Researcher: The target is Arabidopsis thaliana protein-tyrosine-phosphatase MKP1: ECSKVADHIYVGGDAVAKDKSILKNNGITHILNCVGFICPEYFKSDFCYRSLWLQDSPSEDITSILYDVFDYFEDVREQSGRIFVHCCQGVSRSTSLVIAYLMWREGQSFDDAFQYVKSARGIADPNMGFACQLLQCQKRVHA

The starting antibody Fv, numbered sequentially along its heavy (HC) and light (LC) chains, is: VH: EVQLVESGGGLVQPGRSLRLSCTASGFTFGDYAMDWVRQAPGKGLEWVAEIRSKAYRYATYYAESVKGRFTISRDDSKSIVYLQMNSLRTEDTALYYCTRERYFIRYFDYWGKGTTVTVSS VL: DIQMTQSPSSVSASVGDRVTITCRASQSIYNYLNWYQQKPGKAPKLLIYKASSLQSGVPSRFSGSGSGTDFTLTISSLQPEDFASYFCQQGYATPWTFGGGTKVEME

This is the structural model for those sequences.
Amino acid sequence: ECSKVADHIYVGGDAVAKDKSILKNNGITHILNCVGFICPEYFKSDFCYRSLWLQDSPSEDITSILYDVFDYFEDVREQSGRIFVHCCQGVSRSTSLVIAYLMWREGQSFDDAFQYVKSARGIADPNMGFACQLLQCQKRVHA
Amino acid sequence: EVQLVESGGGLVQPGRSLRLSCTASGFTFGDYAMDWVRQAPGKGLEWVAEIRSKAYRYATYYAESVKGRFTISRDDSKSIVYLQMNSLRTEDTALYYCTRERYFIRYFDYWGKGTTVTVSS
Amino acid sequence: DIQMTQSPSSVSASVGDRVTITCRASQSIYNYLNWYQQKPGKAPKLLIYKASSLQSGVPSRFSGSGSGTDFTLTISSLQPEDFASYFCQQGYATPWTFGGGTKVEME
């Protein structure tokens, strides 16, 4: 299931990532693959790929890559592109990155950004470690 | 100031090995991907290898022309990038540059002065 | 691999001239095109990233344009220090590839 969670950002799982017609029908131009150790870049000639290697674990550090992700999301927006952000199920890893982006870009609190993403994708559920990390870095992200 | 200083170049015979080093200063080394780019005499630029930061699991990638022969590595505690070059060929003769890259946007914003590798009989 | 074709391979110009260098990619690379200047005996220096963004410290007479497959570097009024070689480079997908270069030399 491919969910539009912001003007230029779509979220889903591996099932959408390997379905070229769903990606094309949503006008996707760029892909951020959060699980590069599991999912390959299925359509290299059709989309611009960047990969992360994130585990869905409370101990996984996501804050060290956030500004790289923000720069990429902004680059896609500036080009009028659409980015598909995925992990395996589109529940924790991919949604956490979008929540962080909304906190940074829109100045939203973690709670507000989470509710915004959850209203667009009801299964959004960052693991407790990711949620704690985003709460802890909220002041730094808003700076 | 960002500085990248390469060393370890020299004259070697084909089939031999050489290890290049690049010492970095003036920035948080562990946050950046690092690359080697070479330039044969009178020729253009050729990307050789990339090593990503710890945040990206130190993943490495190589140009096809050097794959299996060259190994890029890094020591974040010393802020050094290495290029181990084995089974050298005459076509590896070049000036080797150490460069800094931010992984997602993929441009090389700072370059060292390079170290020369000459492979000849 | 994405092939980058630069033209012309050289250009003779005078101080004050407008110089235009082109770069063509073998497939769409969106805006992931960078430009470098290299003076004789020196390392390359980044001028422009993401097709049109000027690197800090680079004079405003340098500009970049284009997207997709066709890109242009323009020097609006050539200065004595601009006689150098210029290279484009794609940052879309590995392997990172460079154009063959354009030498800008004094007429």

Modeller: Every structure and effect on binding here is a computational prediction, not a measurement.

Researcher: The first mutant combines HC R102->H and LC N31->Y. The arginine grazes target D71, and the asparagine hydrogen-bonds to target D75 and Q79. A help, a hindrance, or neither?

Modeller: A predicted hindrance. HC H102 makes no lasting contact, while LC Y31 lies against target D75, E78 and Q79. Neighbouring LC Y32 loses its hydrogen bond to D75, which may matter, but neither mutation can be blamed alone.

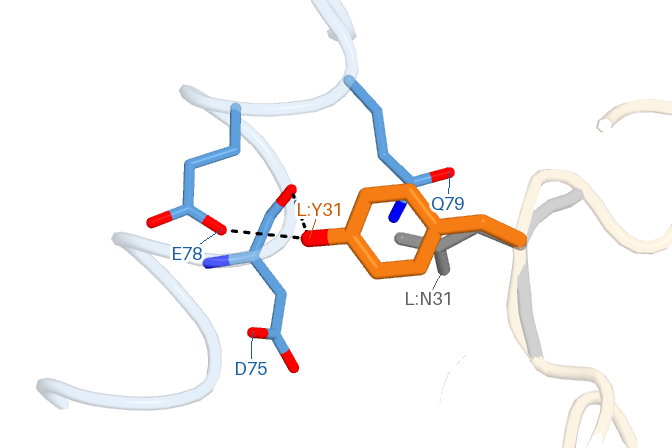
LC N31->Y beside target D75, E78 and Q79, with the old side chain gray, the new one orange and target residues blue. Here and below, any dashes link polar atoms that lie close in one sampled model; some don't hold up in repeat predictions, and the text doesn't count them.

Researcher: Next come HC Y56->T and HC R57->Q. The tyrosine rests on target L52 and I65 and hydrogen-bonds to D68; the arginine lies against W53 and forms a salt bridge with E60. Is it true that this mutant binds more poorly than the incumbent, still the starting design?

Modeller: Yes, far more poorly in the prediction. No reliable bound arrangement emerges, so there are no new contacts to interpret. Losing the tyrosine's anchorage is one possible cause.

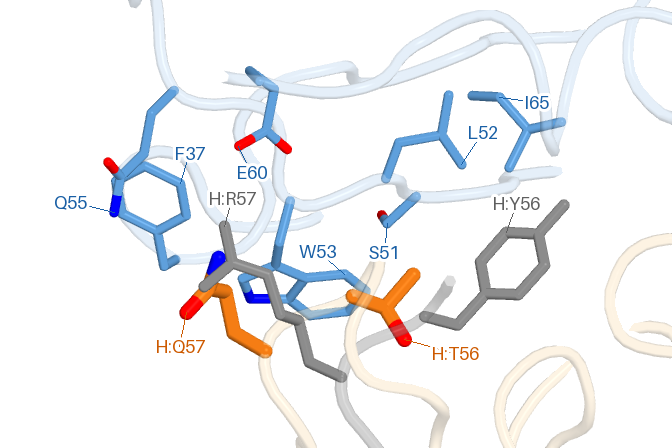
HC Y56->T and HC R57->Q near target L52, W53, E60 and I65.

Researcher: Now HC R57->Q is paired with HC R106->I, where the old arginine presses against target R50. Would that be a step backward?

Modeller: No, a large predicted step forward, and this becomes the incumbent. HC Q57 keeps the W53 contact and hydrogen-bonds to E60. HC I106 only brushes R50, while HC Y103 now packs against it. Relieving repulsion between two positive charges is the likely benefit, though the pair shares the credit.

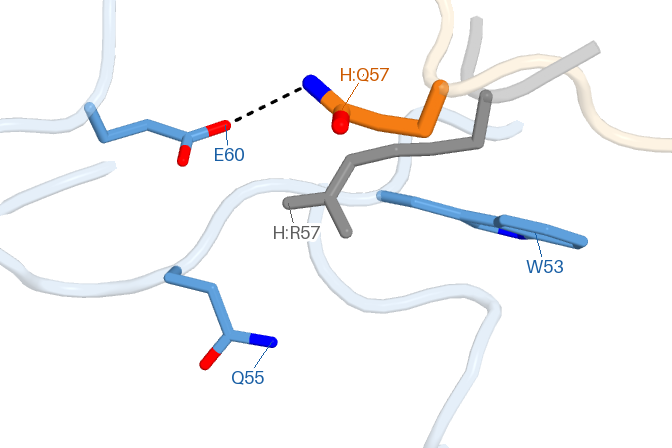
HC R57->Q with target W53, Q55 and E60.

Researcher: With HC Y56->V, replacing the ring that meets target L52, I65 and D68, would the binder hold on more firmly?

Modeller: No, it is predicted to hold less firmly. Valine retains only L52. It is probably too short to span this patch, and it has no hydroxyl to offer D68.

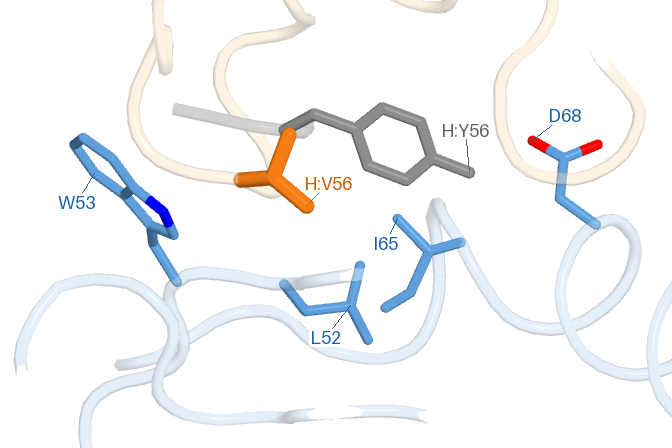
HC Y56->V among target L52, W53, I65 and D68.

Researcher: What is your verdict on HC I106->W, where isoleucine hardly reaches target R50?

Modeller: A hindrance to modelled binding. Tryptophan does pack against R50, but HC Y103 and HC F104 both stop doing so. Its bulk seems to gain a contact at its neighbours' expense.

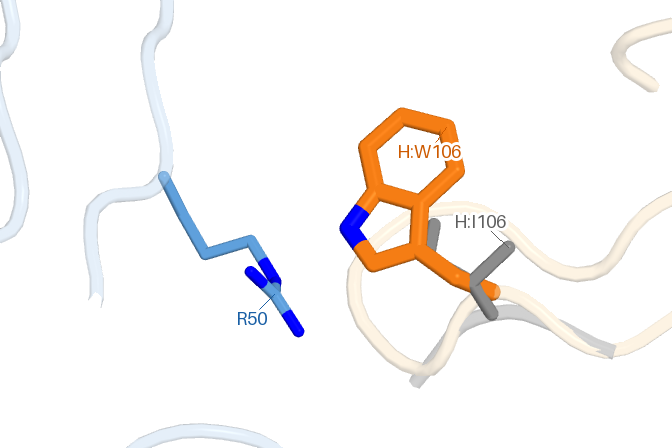
HC I106->W next to target R50.

Researcher: LC Y30 rests against target T29 and H30. Does the LC Y30->E mutant bind more poorly than the incumbent?

Modeller: No, predicted binding is comparable, and the incumbent stays. Glutamate hydrogen-bonds to target H30, but the ring's packing goes and LC N31 loses its bonds to Q79. The gains and losses may cancel.

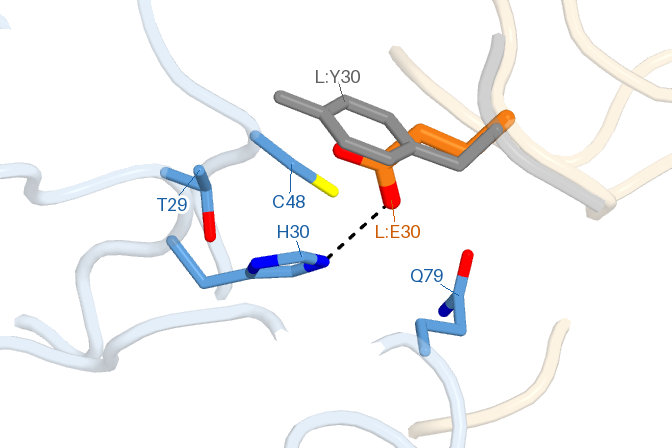
LC Y30->E with target T29, H30, C48 and Q79.

Researcher: LC Y32 hydrogen-bonds to target H30, D75 and Q79 and also leans on C48. Would LC Y32->S be a step backward?

Modeller: Yes, computed binding worsens. Serine keeps no stable contact with the target. A hydroxyl alone is apparently of little use without the ring that carries it within reach and supplies the packing.

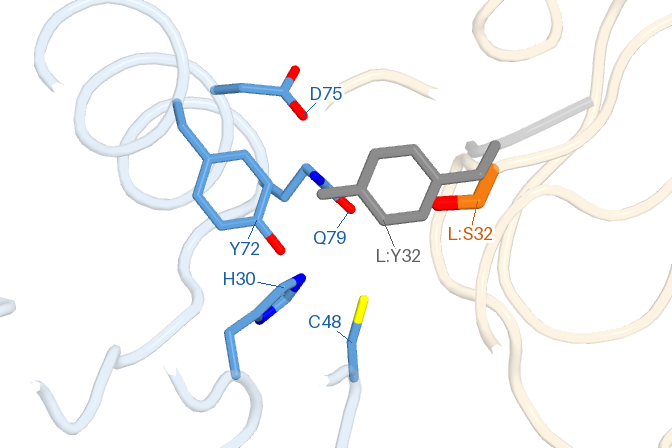
LC Y32->S facing target H30, C48, D75 and Q79.

Researcher: If HC I106->E replaced the isoleucine skimming target R50, would the grip be firmer?

Modeller: No, it is expected to be about as firm, so isoleucine stays. Glutamate forms a salt bridge with R50, but HC F104 loses its packing against L52, as does HC I105 against D75. Those losses, and the cost of stripping water from a charge, may offset the attraction.

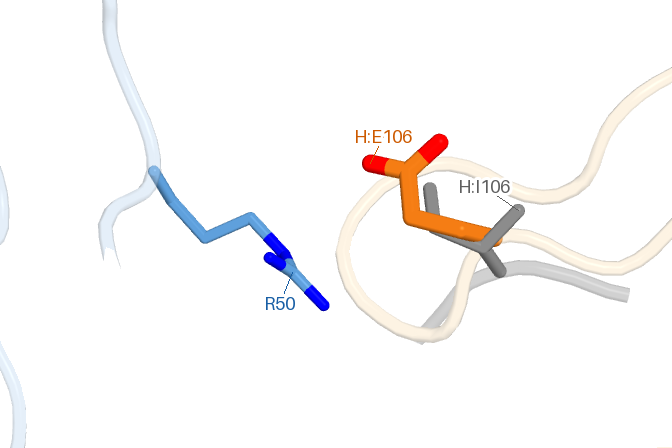
HC I106->E alongside target R50.

Researcher: LC Y30->R again changes the tyrosine on target T29 and H30. Does it help, hinder, or do neither?

Modeller: It is predicted to help, and joins the incumbent. Arginine preserves both packing contacts and hydrogen-bonds to the side chain and backbone of target Q79, which LC N31 releases. Its length probably lets it pack and bond at once, which glutamate does not manage here.

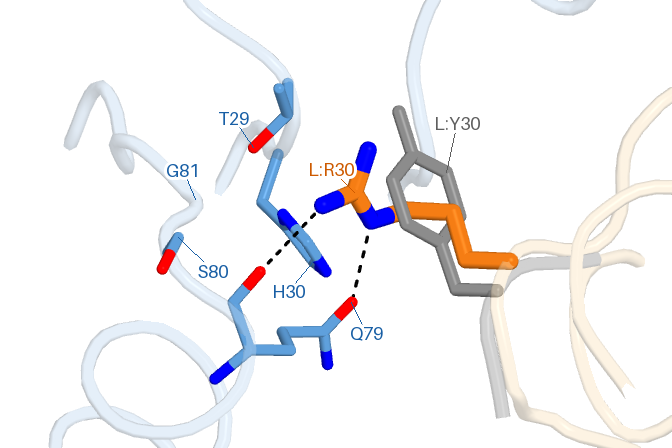
LC Y30->R near target T29, H30 and Q79.

Researcher: LC A93 just grazes target K44. Is binding poorer with LC A93->Q?

Modeller: No, it is modelled as comparable, and the mutation is not kept. Glutamine lies along K44, but LC T94 loses a hydrogen bond to that lysine and LC Y92 stops packing against target F47. It looks like an even trade.

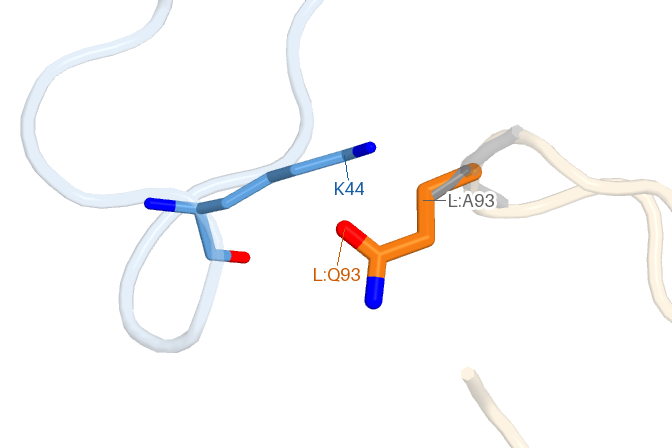
LC A93->Q beside target K44.

Researcher: HC F104 nestles among target L32, R50, L52, D68, V69 and Y72, with its backbone bonded to R50. Would HC F104->L set the binder back?

Modeller: No, the prediction is more like standing still, and phenylalanine stays. Leucine gives up L32 and L52 but keeps the rest, including the backbone bond. That suggests a sizeable hydrophobic side chain suffices without being aromatic.

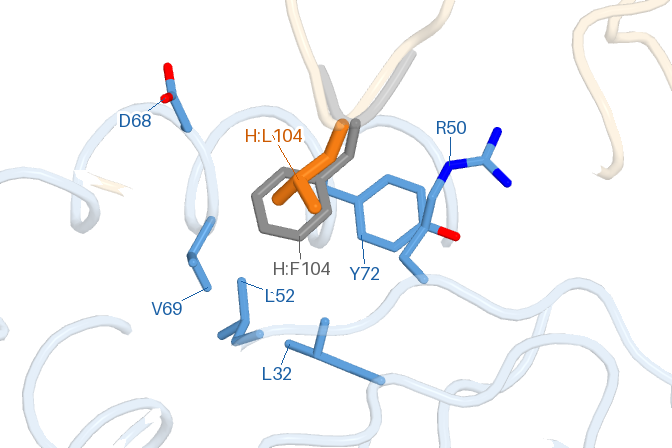
HC F104->L amid target L32, R50, L52, D68, V69 and Y72.

Researcher: With LC A93->N, in place of the alanine at the edge of target K44, would the binder hold more firmly?

Modeller: Yes, more firmly by prediction, making this the incumbent. Asparagine hydrogen-bonds to the target backbone at K44, F47 and Y49, with nothing lost elsewhere. Since the longer glutamine brings no gain, the placement of the amide probably matters.

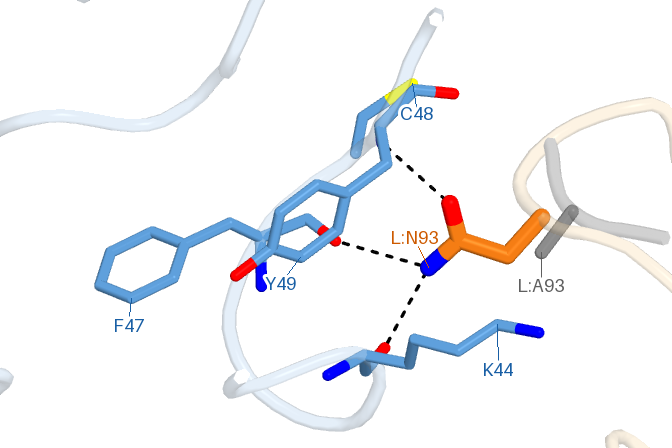
LC A93->N with target K44, F47, C48 and Y49.

Researcher: How do you judge HC Y58->V together with LC N93->W? The tyrosine only skims target W53, and the asparagine makes those backbone bonds.

Modeller: As a large predicted hindrance. HC V58 has no persistent contact. LC W93 lies against target E41, K44 and Y49 without the backbone bonds, and HC hydrogen bonds to target S51, W53 and E60 disappear too. The bulky ring may disturb the fit, but the two mutations' effects cannot be separated.

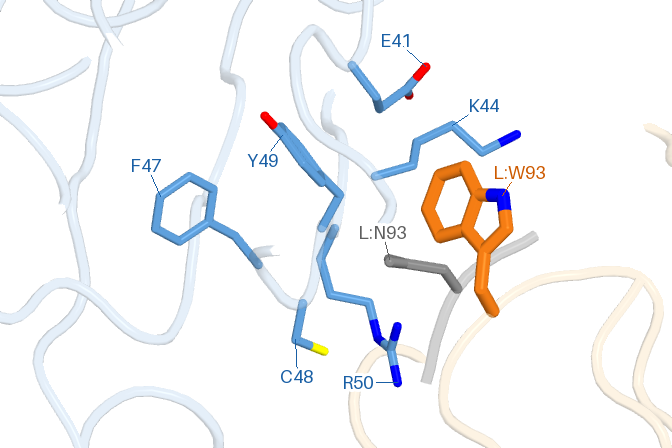
LC N93->W near target E41, K44, F47 and Y49.

Researcher: HC Q57 touches target W53 and hydrogen-bonds to E60. Does HC Q57->H weaken binding?

Modeller: No, computed binding is comparable, so glutamine stays. Histidine keeps both interactions and adds a bond to the backbone of W53, while HC Y61 loses its own bond to that residue, plausibly evening things out.

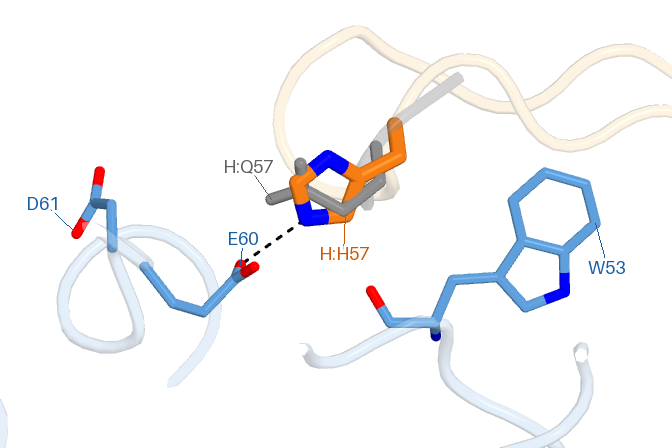
HC Q57->H beside target W53, E60 and D61.

Researcher: Which design is best overall?

Modeller: The one carrying HC R57->Q, HC R106->I, LC Y30->R and LC A93->N, which has a confidently modelled interface and is predicted to bind far better than the start: VH: EVQLVESGGGLVQPGRSLRLSCTASGFTFGDYAMDWVRQAPGKGLEWVAEIRSKAYQYATYYAESVKGRFTISRDDSKSIVYLQMNSLRTEDTALYYCTRERYFIIYFDYWGKGTTVTVSS VL: DIQMTQSPSSVSASVGDRVTITCRASQSIRNYLNWYQQKPGKAPKLLIYKASSLQSGVPSRFSGSGSGTDFTLTISSLQPEDFASYFCQQGYNTPWTFGGGTKVEME

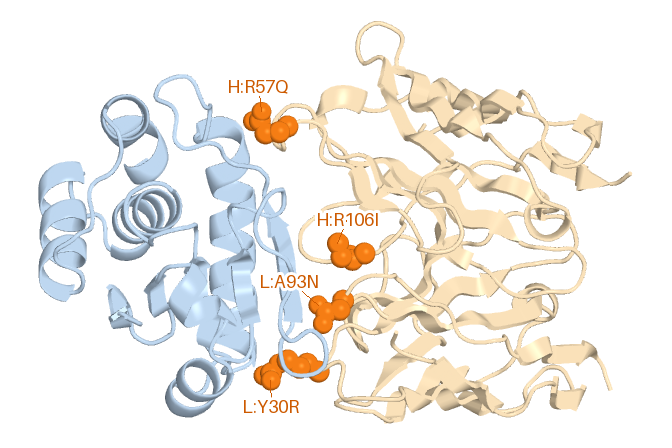
The whole final complex, with the target pale blue, the binder pale orange and side chains that differ from the start as orange spheres.

Researcher: What does this target want from a binder?

Modeller: The predictions favor tyrosines that both pack and hydrogen-bond: HC Y56 against target L52, I65 and D68, and LC Y32 against H30, C48 and D75. HC position 104 suits a hydrophobic phenylalanine or leucine, and HC position 57 a glutamine or histidine serving target W53 and E60. Arginine at LC position 30 reaches target Q79, while asparagine at LC position 93 fits the target backbone between K44 and Y49.

Beside target R50, HC position 106 accepts isoleucine or glutamate. The predictions argue against tryptophan there, and probably against positive charge, as well as against shrinking either anchoring tyrosine or, less certainly, putting a bulky ring at LC position 93.